# Fitting a two-helix binder to a Flavihumibacter protein

A tryptophan on a β-strand marks this site on the UPF0102 protein HY58_16290 from Flavihumibacter. Its indole ring offers both a broad nonpolar face and a hydrogen-bond donor. The starting design, a 67-residue minibinder, laid two helices across this strand and a neighboring helix. All structures and binding outcomes here were predicted by computation, and none came from an assay.

Target sequence: MRIHLDTGRSGEKLAAEWLSQRGYTILACNWKYGRKEIDIIASLDNILHFIEVKTRRGHGFGMPEEQVTRKKLKNIKTAAEAYLETFPQWRRVQFDIVSIIYAPGGHNIQLLEDIS

Starting binder: MSVEEKIKPYQEAMKQTLEQAEKILKDPNLSPEDREKQMEYFNQAQQRHPKIIAKLRKLLEKEKKKQ

The two are predicted to dock like this:
């Protein structure tokens, strides 16, 4: 993937590249509405995905998605509503987490779908 | 968020949307299918932005008359 969106974070760039390799069309990165932000907006198979990227390092227990609070999800939904004012054709939307776990020698990426 | 408080964030979000779409369209490796989708999204944003801003400004005008 050669998308030159300014994500400002290496994890978000990695997630966008990973999604693109899996057939997602990346529509926006670090999309801001006031003080709220959506990390990645992407589409696949007529579904619009609003994606939060979470990273974790090391040997601890606990999944990265456990760090997405109800307040954070509410903020993402508010920003998504603003986005959809411009693109009202989307009938199916989904809120997902891309989880990146860094370890020596690399990283592991997982997609957790439909967390709302 | 009042109507007045929504106008600026929405204008900034729209500018951002158009700028990001333009960046994607400049990628020489973009597939023809993805280029068509991005062009469609760019055109939709350009077409809808002034309509949404006009709607918000009308609502703001009504709120001011009520006050």
């Amino acid at each position: 993937m050669r998308i030159h969106l300014d994500t400002g974070r290496s994890g978000e760039k990695l997630a966008a590249e990973w999604l693109s390799q899996r057939g997602y069309t990346i529509l926006a990165c670090n999309w801001k509405y006031g003080r709220k932000e959506i990390d990645i907006i992407a589409s696949l198979d007529n579904i619009l995905h609003f994606i939060e990227v979470k990273t974790r390092r090391g040997h601890g227990f606990g999944m990265p998605e456990e760090q997405v609070t109800r307040k954070k999800l509410k903020n993402i939904k508010t920003a998504a509503e603003a986005y959809l004012e411009t693109f009202p054709q989307w009938r199916r939307v989904q809120f997902d987490i891309v989880s990146i776990i860094y370890a020596p020698g690399g990283h592991n990426i997982q997609l957790l779908e439909d967390i709302s | 968020m009042s109507v007045e408080e929504k106008i600026k964030p929405y204008q900034e979000a729209m500018k951002q949307t158009l700028e990001q779409a333009e960046k994607i369209l400049k990628d020489p490796n973009l597939s023809p299918e993805d280029r068509e989708k991005q062009m469609e999204y760019f055109n939709q944003a350009q077409q809808r932005h002034p309509k949404i801003i006009a709607k918000l400004r009308k609502l703001l005008e009504k709120e001011k008359k009520k006050q």

Substituted residues belong to the binder, and the residues they touch belong to the target.

## Candidate 1

Glycine took the place of Gln16, which packed on Trp31 and bonded to the Lys32 backbone, and arginine that of Gln44, which touched Phe87 and bonded to Gln89. The candidate scored far below the start. No reliable pose emerged, leaving the responsible substitution unclear.

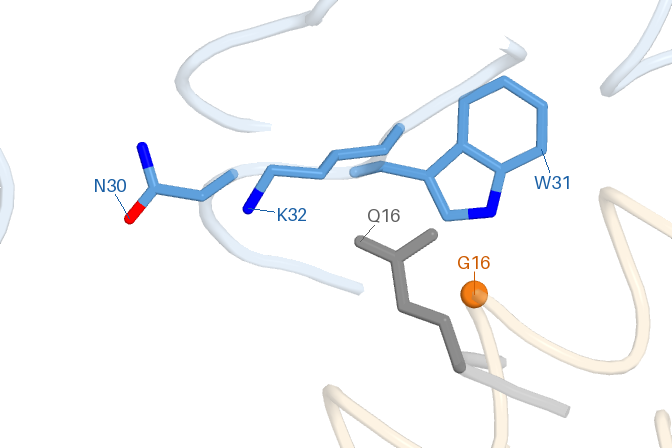
Glycine in place of Gln16 near target Trp31 and Lys32, with the old side chain gray, the new residue orange and the target blue. The close-ups each come from a single predicted structure, whose polar contacts are dashed; the text counts only contacts that most of the models share.

## Candidate 2

Histidine replaced Tyr10, which lay against Tyr33 and Glu85, and valine replaced Ile52, also against Glu85. The pair was computed to be favorable and was carried forward. Both kept their contacts and His10 added Ala82, although binder Asp34 lost its hydrogen bond to Thr25. Smaller side chains may have fitted more easily around Glu85.

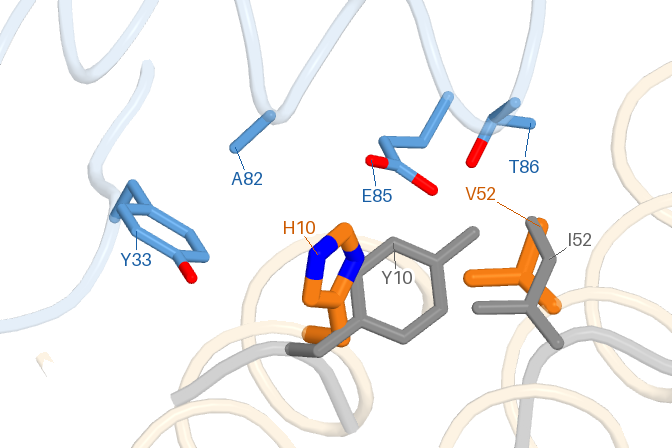
Histidine at 10 and valine at 52, with target Tyr33, Ala82 and Glu85.

## Candidate 3

Leucine stood in place of His10 (against Tyr33), valine of Ile24 (against Leu5), tryptophan of Tyr41 (among Leu27, Tyr83 and Phe87) and threonine of Arg48 (bonded to the Glu85 backbone). The set scored far below the best design so far, with no dependable pose. Losing the tyrosine's hydrogen bond to Tyr83 was one possible cause.

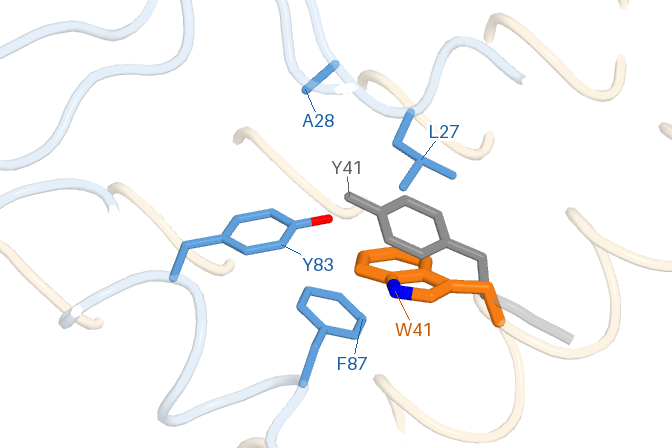
Tryptophan in place of Tyr41, with target Leu27, Tyr83 and Phe87.

## Candidate 4

Tyrosine replaced Met1, which touched Tyr33, and isoleucine replaced Gln20, which bonded to the Cys29 backbone. Histidine and arginine replaced Lys37 and Lys55, which grazed Thr25 and Glu85, respectively. The combination was computed to be strongly unfavorable, and its placement was uncertain. Isoleucine's side chain cannot hydrogen-bond to a strand, which perhaps contributed.

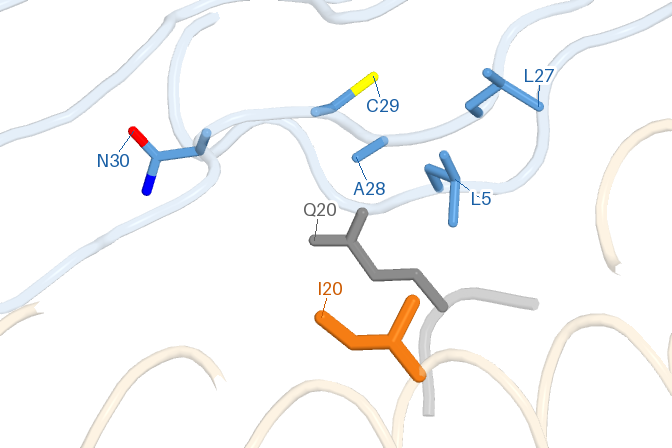
Isoleucine in place of Gln20, with target Ala28 and Cys29.

## Candidate 5

Leucine in place of Gln20, the partner of Cys29, came with serine in place of Lys37, at the fringe of Thr25. This scored far lower and gave no convincing complex. Since the lysine made little contact, suspicion fell on the lost glutamine amide.

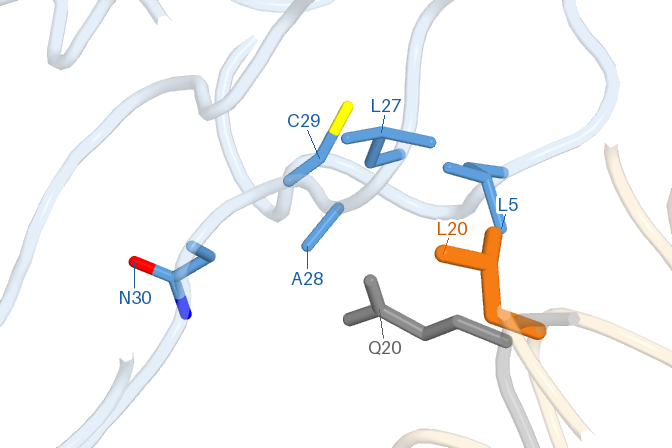
Leucine in place of Gln20, with target Leu5, Ala28 and Cys29.

## Candidate 6

Three residues touching Trp31 changed: Ala13 to glycine, Gln16 to glutamate and Thr17 to valine. Asparagine also replaced Leu30, a loop residue against the target's Met1. The result was computed to be highly unfavorable, without a trustworthy pose. Glutamate cannot ordinarily donate a hydrogen bond as glutamine does, though any of the four could have mattered.

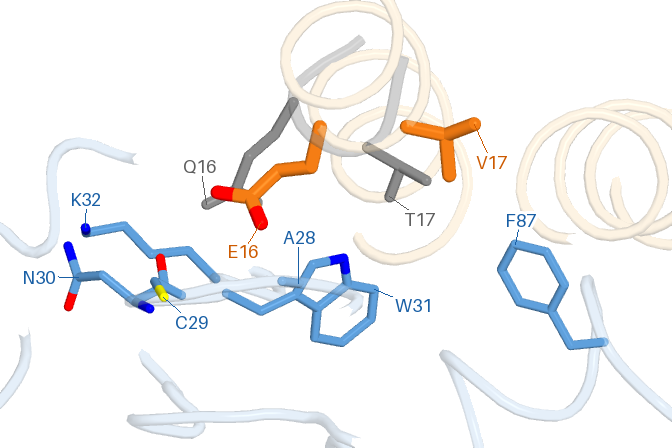
Glutamate at 16 and valine at 17, with target Trp31, Lys32 and Phe87.

## Candidate 7

Leucine again replaced Gln20, beside Cys29, now with proline in place of Ala45, which rested on Phe87. The pair fell far below the best design so far and found no settled position. Besides the missing amide, proline probably disturbed the second helix.

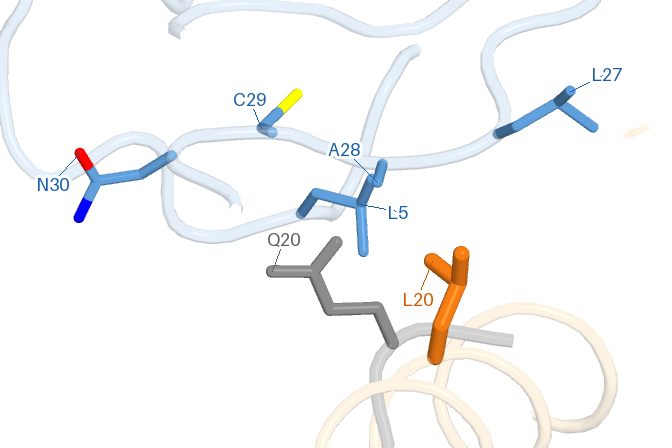
Leucine in place of Gln20, with target Ala28 and Cys29.

## Candidate 8

Histidine replaced Asp27, which bonded to His4. Tyrosine replaced Arg48, which bonded to the Glu85 backbone and packed on Thr86 and Pro88. These substitutions were computed to be very unfavorable, and the pose was doubtful. A rigid ring may have been ill suited to reaching the backbone at the end of the target helix.

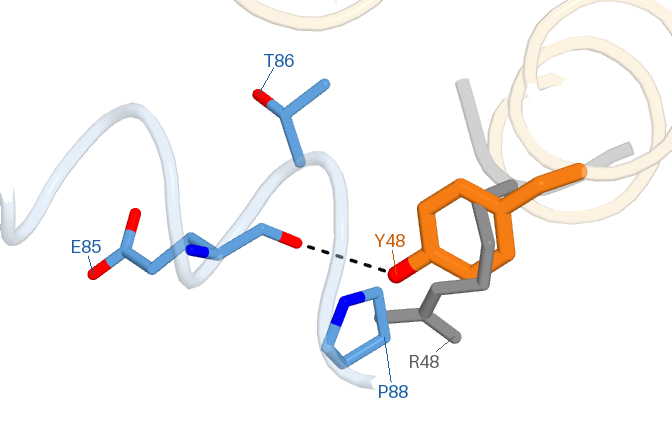
Tyrosine in place of Arg48, with target Glu85, Thr86 and Pro88.

## Candidate 9

Asparagine took the place of that same Arg48, and isoleucine that of Asp34, which only brushed the target's Met1 and Thr25. The candidate scored higher and became the best design so far. Asn48 bonded to the Thr86 backbone, while Ile34 made no lasting contact. Elsewhere, binder His10 bonded to Glu85 and binder Lys37 packed on Thr25. A short amide plausibly suited the exposed carbonyls at the helix end, though its effect was not isolated.

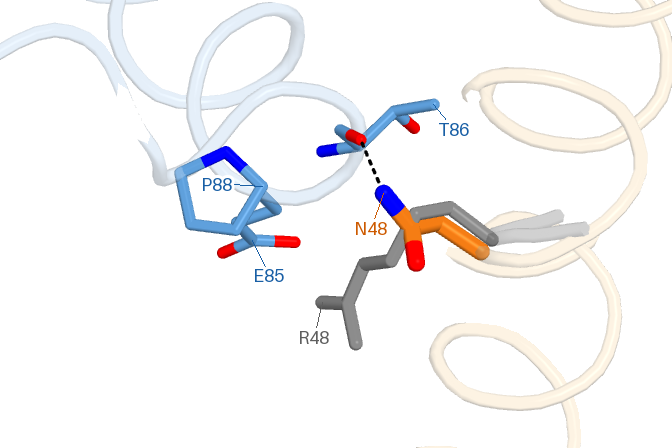
Asparagine in place of Arg48, with target Glu85, Thr86 and Pro88.

## Candidate 10

Threonine replaced Gln16, leucine Gln38 and tryptophan Tyr41, whose backbone partners were Asn30 and Lys32, Ile26, and Leu27, respectively. Glutamine replaced Ala45, on Phe87. The set was computed to be strongly unfavorable. No credible pose remained, possibly because several bonds to the target backbone were disturbed at once.

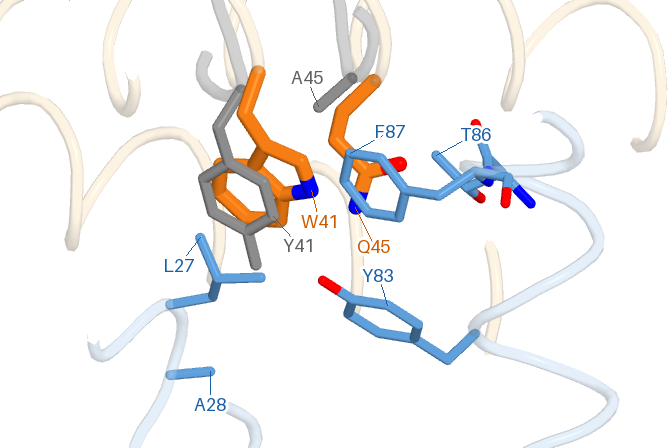
Tryptophan at 41 and glutamine at 45, with target Leu27, Tyr83 and Phe87.

## Candidate 11

Glycine replaced Ala13, which packed on Trp31, and isoleucine replaced Thr17, which bonded to Trp31 and touched Phe87. Arginine stood in place of Lys6, barely at Tyr33, and methionine in place of Gln38, bonded to the Ile26 backbone. The candidate scored far above the best design so far, and all four substitutions were kept.

The Gly13 backbone now hydrogen-bonded to Trp31, and Ile17 packed among Trp31, Tyr83 and Phe87. Arg6 and Met38 made little contact, and binder His10 switched its bond from Glu85 to Tyr33. Glycine may have let the indole reach the helix backbone, freeing position 17 to fill an aromatic hollow. Candidate 6 had also carried glycine, with the smaller valine at 17, so glycine by itself guaranteed nothing.

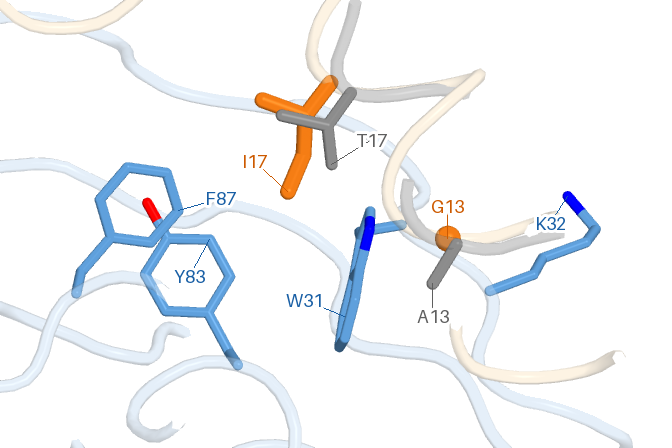
Isoleucine at 17 and glycine at 13, with target Trp31, Tyr83 and Phe87.

## Candidate 12

Glutamate replaced Pro9, which packed on Tyr33 and Gly34, and arginine replaced Met14, which packed on Thr86. The pair was computed to be markedly unfavorable. Glu9 bonded to the Gly34 backbone and binder Arg6 gained a salt bridge to Glu85, but Arg14 held no steady contact. Binder Gly13 lost its bond to Trp31, Ile17 its packing on Tyr83, and His10 its bond to Tyr33. New polar contacts apparently could not repay a looser aromatic center.

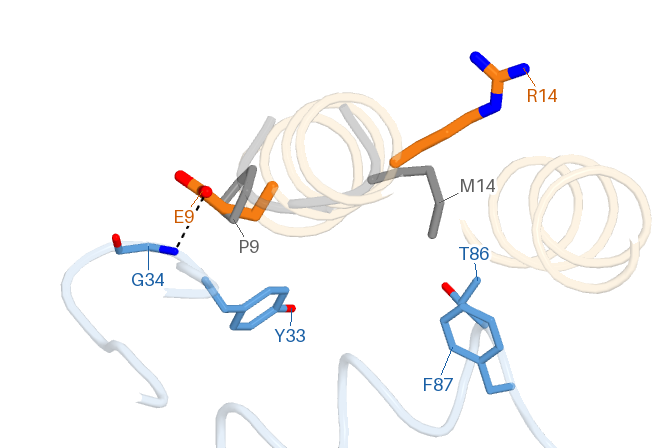
Glutamate at 9 and arginine at 14, with target Tyr33, Gly34 and Thr86.

## Candidate 13

Glycines replaced Pro9 (on Tyr33 and Gly34) and Gln16 (on Trp31 and Lys32). Lysines replaced Gln44 (on Phe87 and Gln89) and Gln47, which had no steady partner. The candidate scored about level and was not adopted. The pose shifted, the new residues made little or no contact, and binder Gln20 lost its bond to Cys29. Bonds from binder Arg6 and His10 to Glu85 may have compensated, and the Gly13 bond to Trp31 survived.

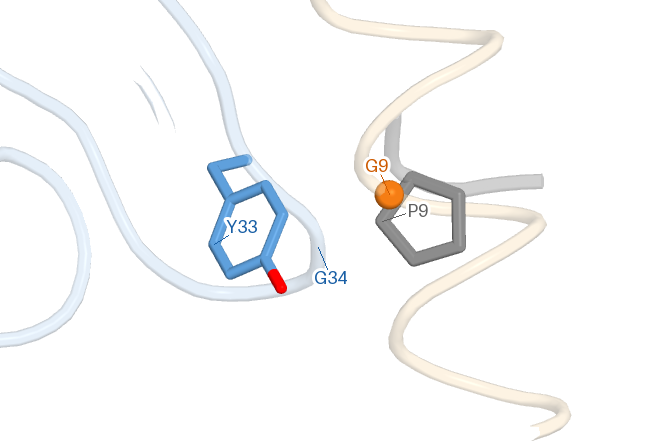
Glycine in place of Pro9, with target Tyr33 and Gly34.

## Candidate 14

Lysine replaced Tyr41, which packed on Leu27, Tyr83 and Phe87 and bonded to the first two. Tyrosine replaced Val52, against Glu85. The candidate scored far lower, with no secure pose. A flexible, charged chain was probably a poor match for the nonpolar patch the ring had covered.

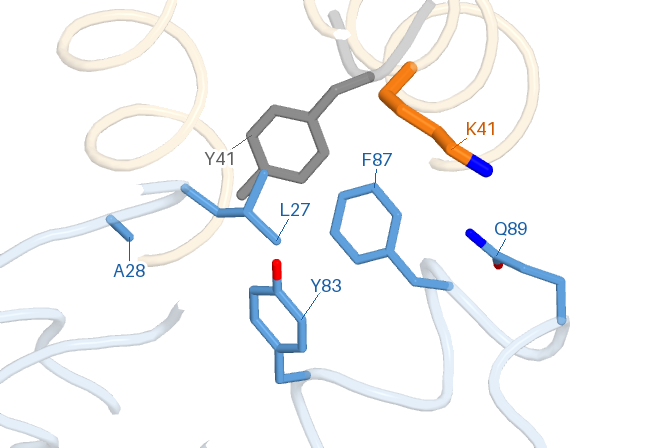
Lysine in place of Tyr41, with target Leu27, Tyr83 and Phe87.

## Candidate 15

Lysine in place of Gly13, whose backbone bonded to Trp31, came with threonine in place of Val52, beside Glu85. This was computed to be highly unfavorable, and the binder could not be placed reliably. Threonine is close to valine in size, so lysine crowding the indole seemed the likelier cause.

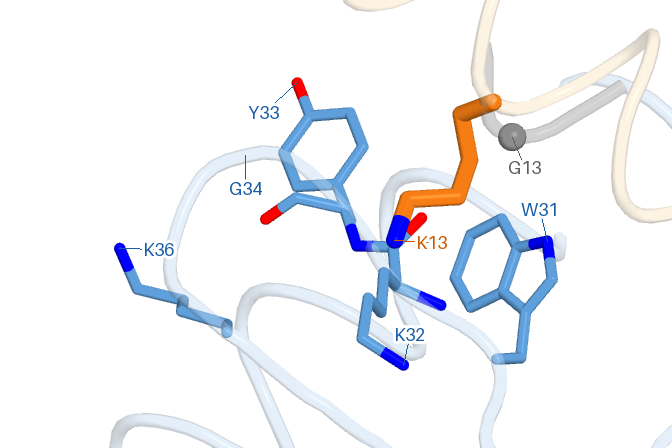
Lysine in place of Gly13, with target Trp31, Lys32 and Tyr33.

## Candidate 16

Glutamate replaced Ile24, which grazed Ile26, and phenylalanine replaced Tyr41, bonded to Tyr83 and the Leu27 backbone. The pair scored far below the best design so far and yielded no clear pose. Phenylalanine keeps the ring but lacks the hydroxyl, suggesting that packing alone was insufficient.

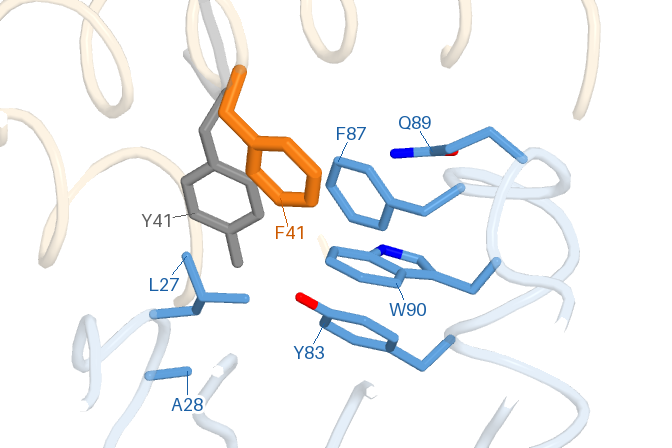
Phenylalanine in place of Tyr41, with target Leu27, Tyr83 and Phe87.

## Candidate 17

Arginine replaced Gln16, on Trp31 and Lys32, and phenylalanine replaced Met38, which skimmed Thr25, Ile26 and Leu27. The outcome was computed to be very unfavorable, with the pose unresolved. Added bulk at either position, or positive charge beside Lys32, may have been responsible.

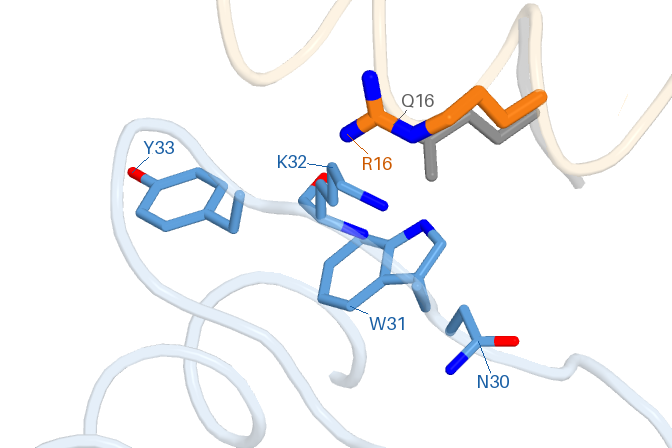
Arginine in place of Gln16, with target Trp31 and Lys32.

## Candidate 18

Methionine replaced His10, which bonded to Tyr33 and touched Ala82, and tryptophan replaced Gln44, which touched Phe87 and bonded to Gln89. The candidate scored far lower and lacked a believable pose. Two polar contacts were put at risk together, and their effects could not be separated.

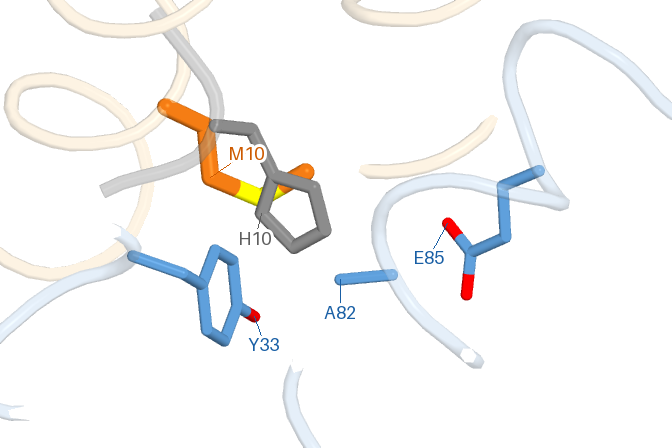
Methionine in place of His10, with target Tyr33, Ala82 and Glu85.

## Candidate 19

Asparagine stood in place of Gln16, bonded to the Lys32 backbone, and phenylalanine in place of Tyr41, bonded to Leu27 and Tyr83. The pair was computed to be strongly unfavorable, again without a firm pose. Because candidate 13 had tolerated glycine at 16, the missing hydroxyl was the stronger suspect.

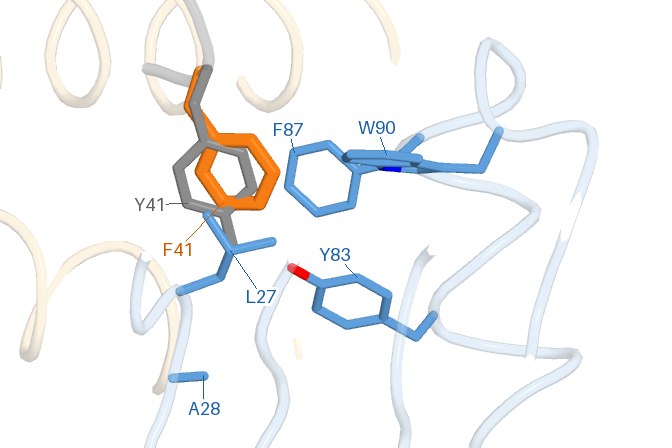
Phenylalanine in place of Tyr41, with target Leu27, Tyr83 and Phe87.

## The resulting design

Candidate 11 was the best overall. It scored far above the start, with a confidently predicted interface, and carried Arg6, His10, Gly13, Ile17, Ile34, Met38, Asn48 and Val52.

Final binder: MSVEERIKPHQEGMKQILEQAEKILKDPNLSPEIREKMMEYFNQAQQNHPKVIAKLRKLLEKEKKKQ

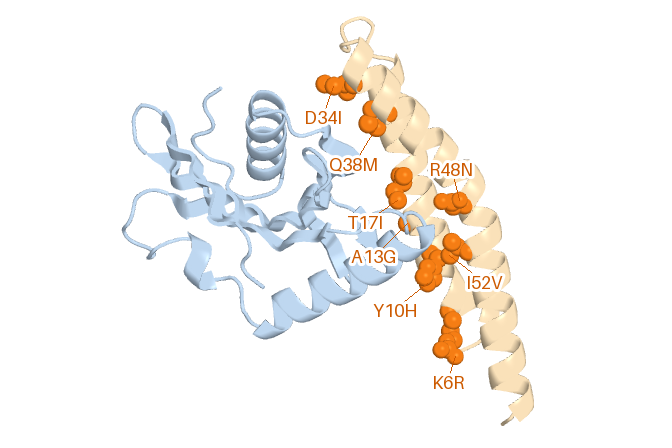
The final complex, with the target pale blue, the binder pale orange and side chains that differ from the start as orange spheres.

## What the target asks of a binder

The predictions favored close packing against the target's Trp31, Tyr83 and Phe87. On the binder, that meant glycine at 13, exposing backbone to the indole, isoleucine at 17, and tyrosine at 41, supplying both a ring and a hydroxyl. Around this center they favored histidine at 10 for Tyr33, methionine at 14 and asparagine at 48 for Thr86, and small residues at 45 and 52. Glutamines at 16, 20 and 44 supplied hydrogen bonds, although one shifted pose managed without them.

The predictions disfavored candidates that replaced Tyr41, put a long side chain at 13, made 20 nonpolar, or set charges at 9 and 14 together. Every substitution was tested in company, so these preferences remain inferences.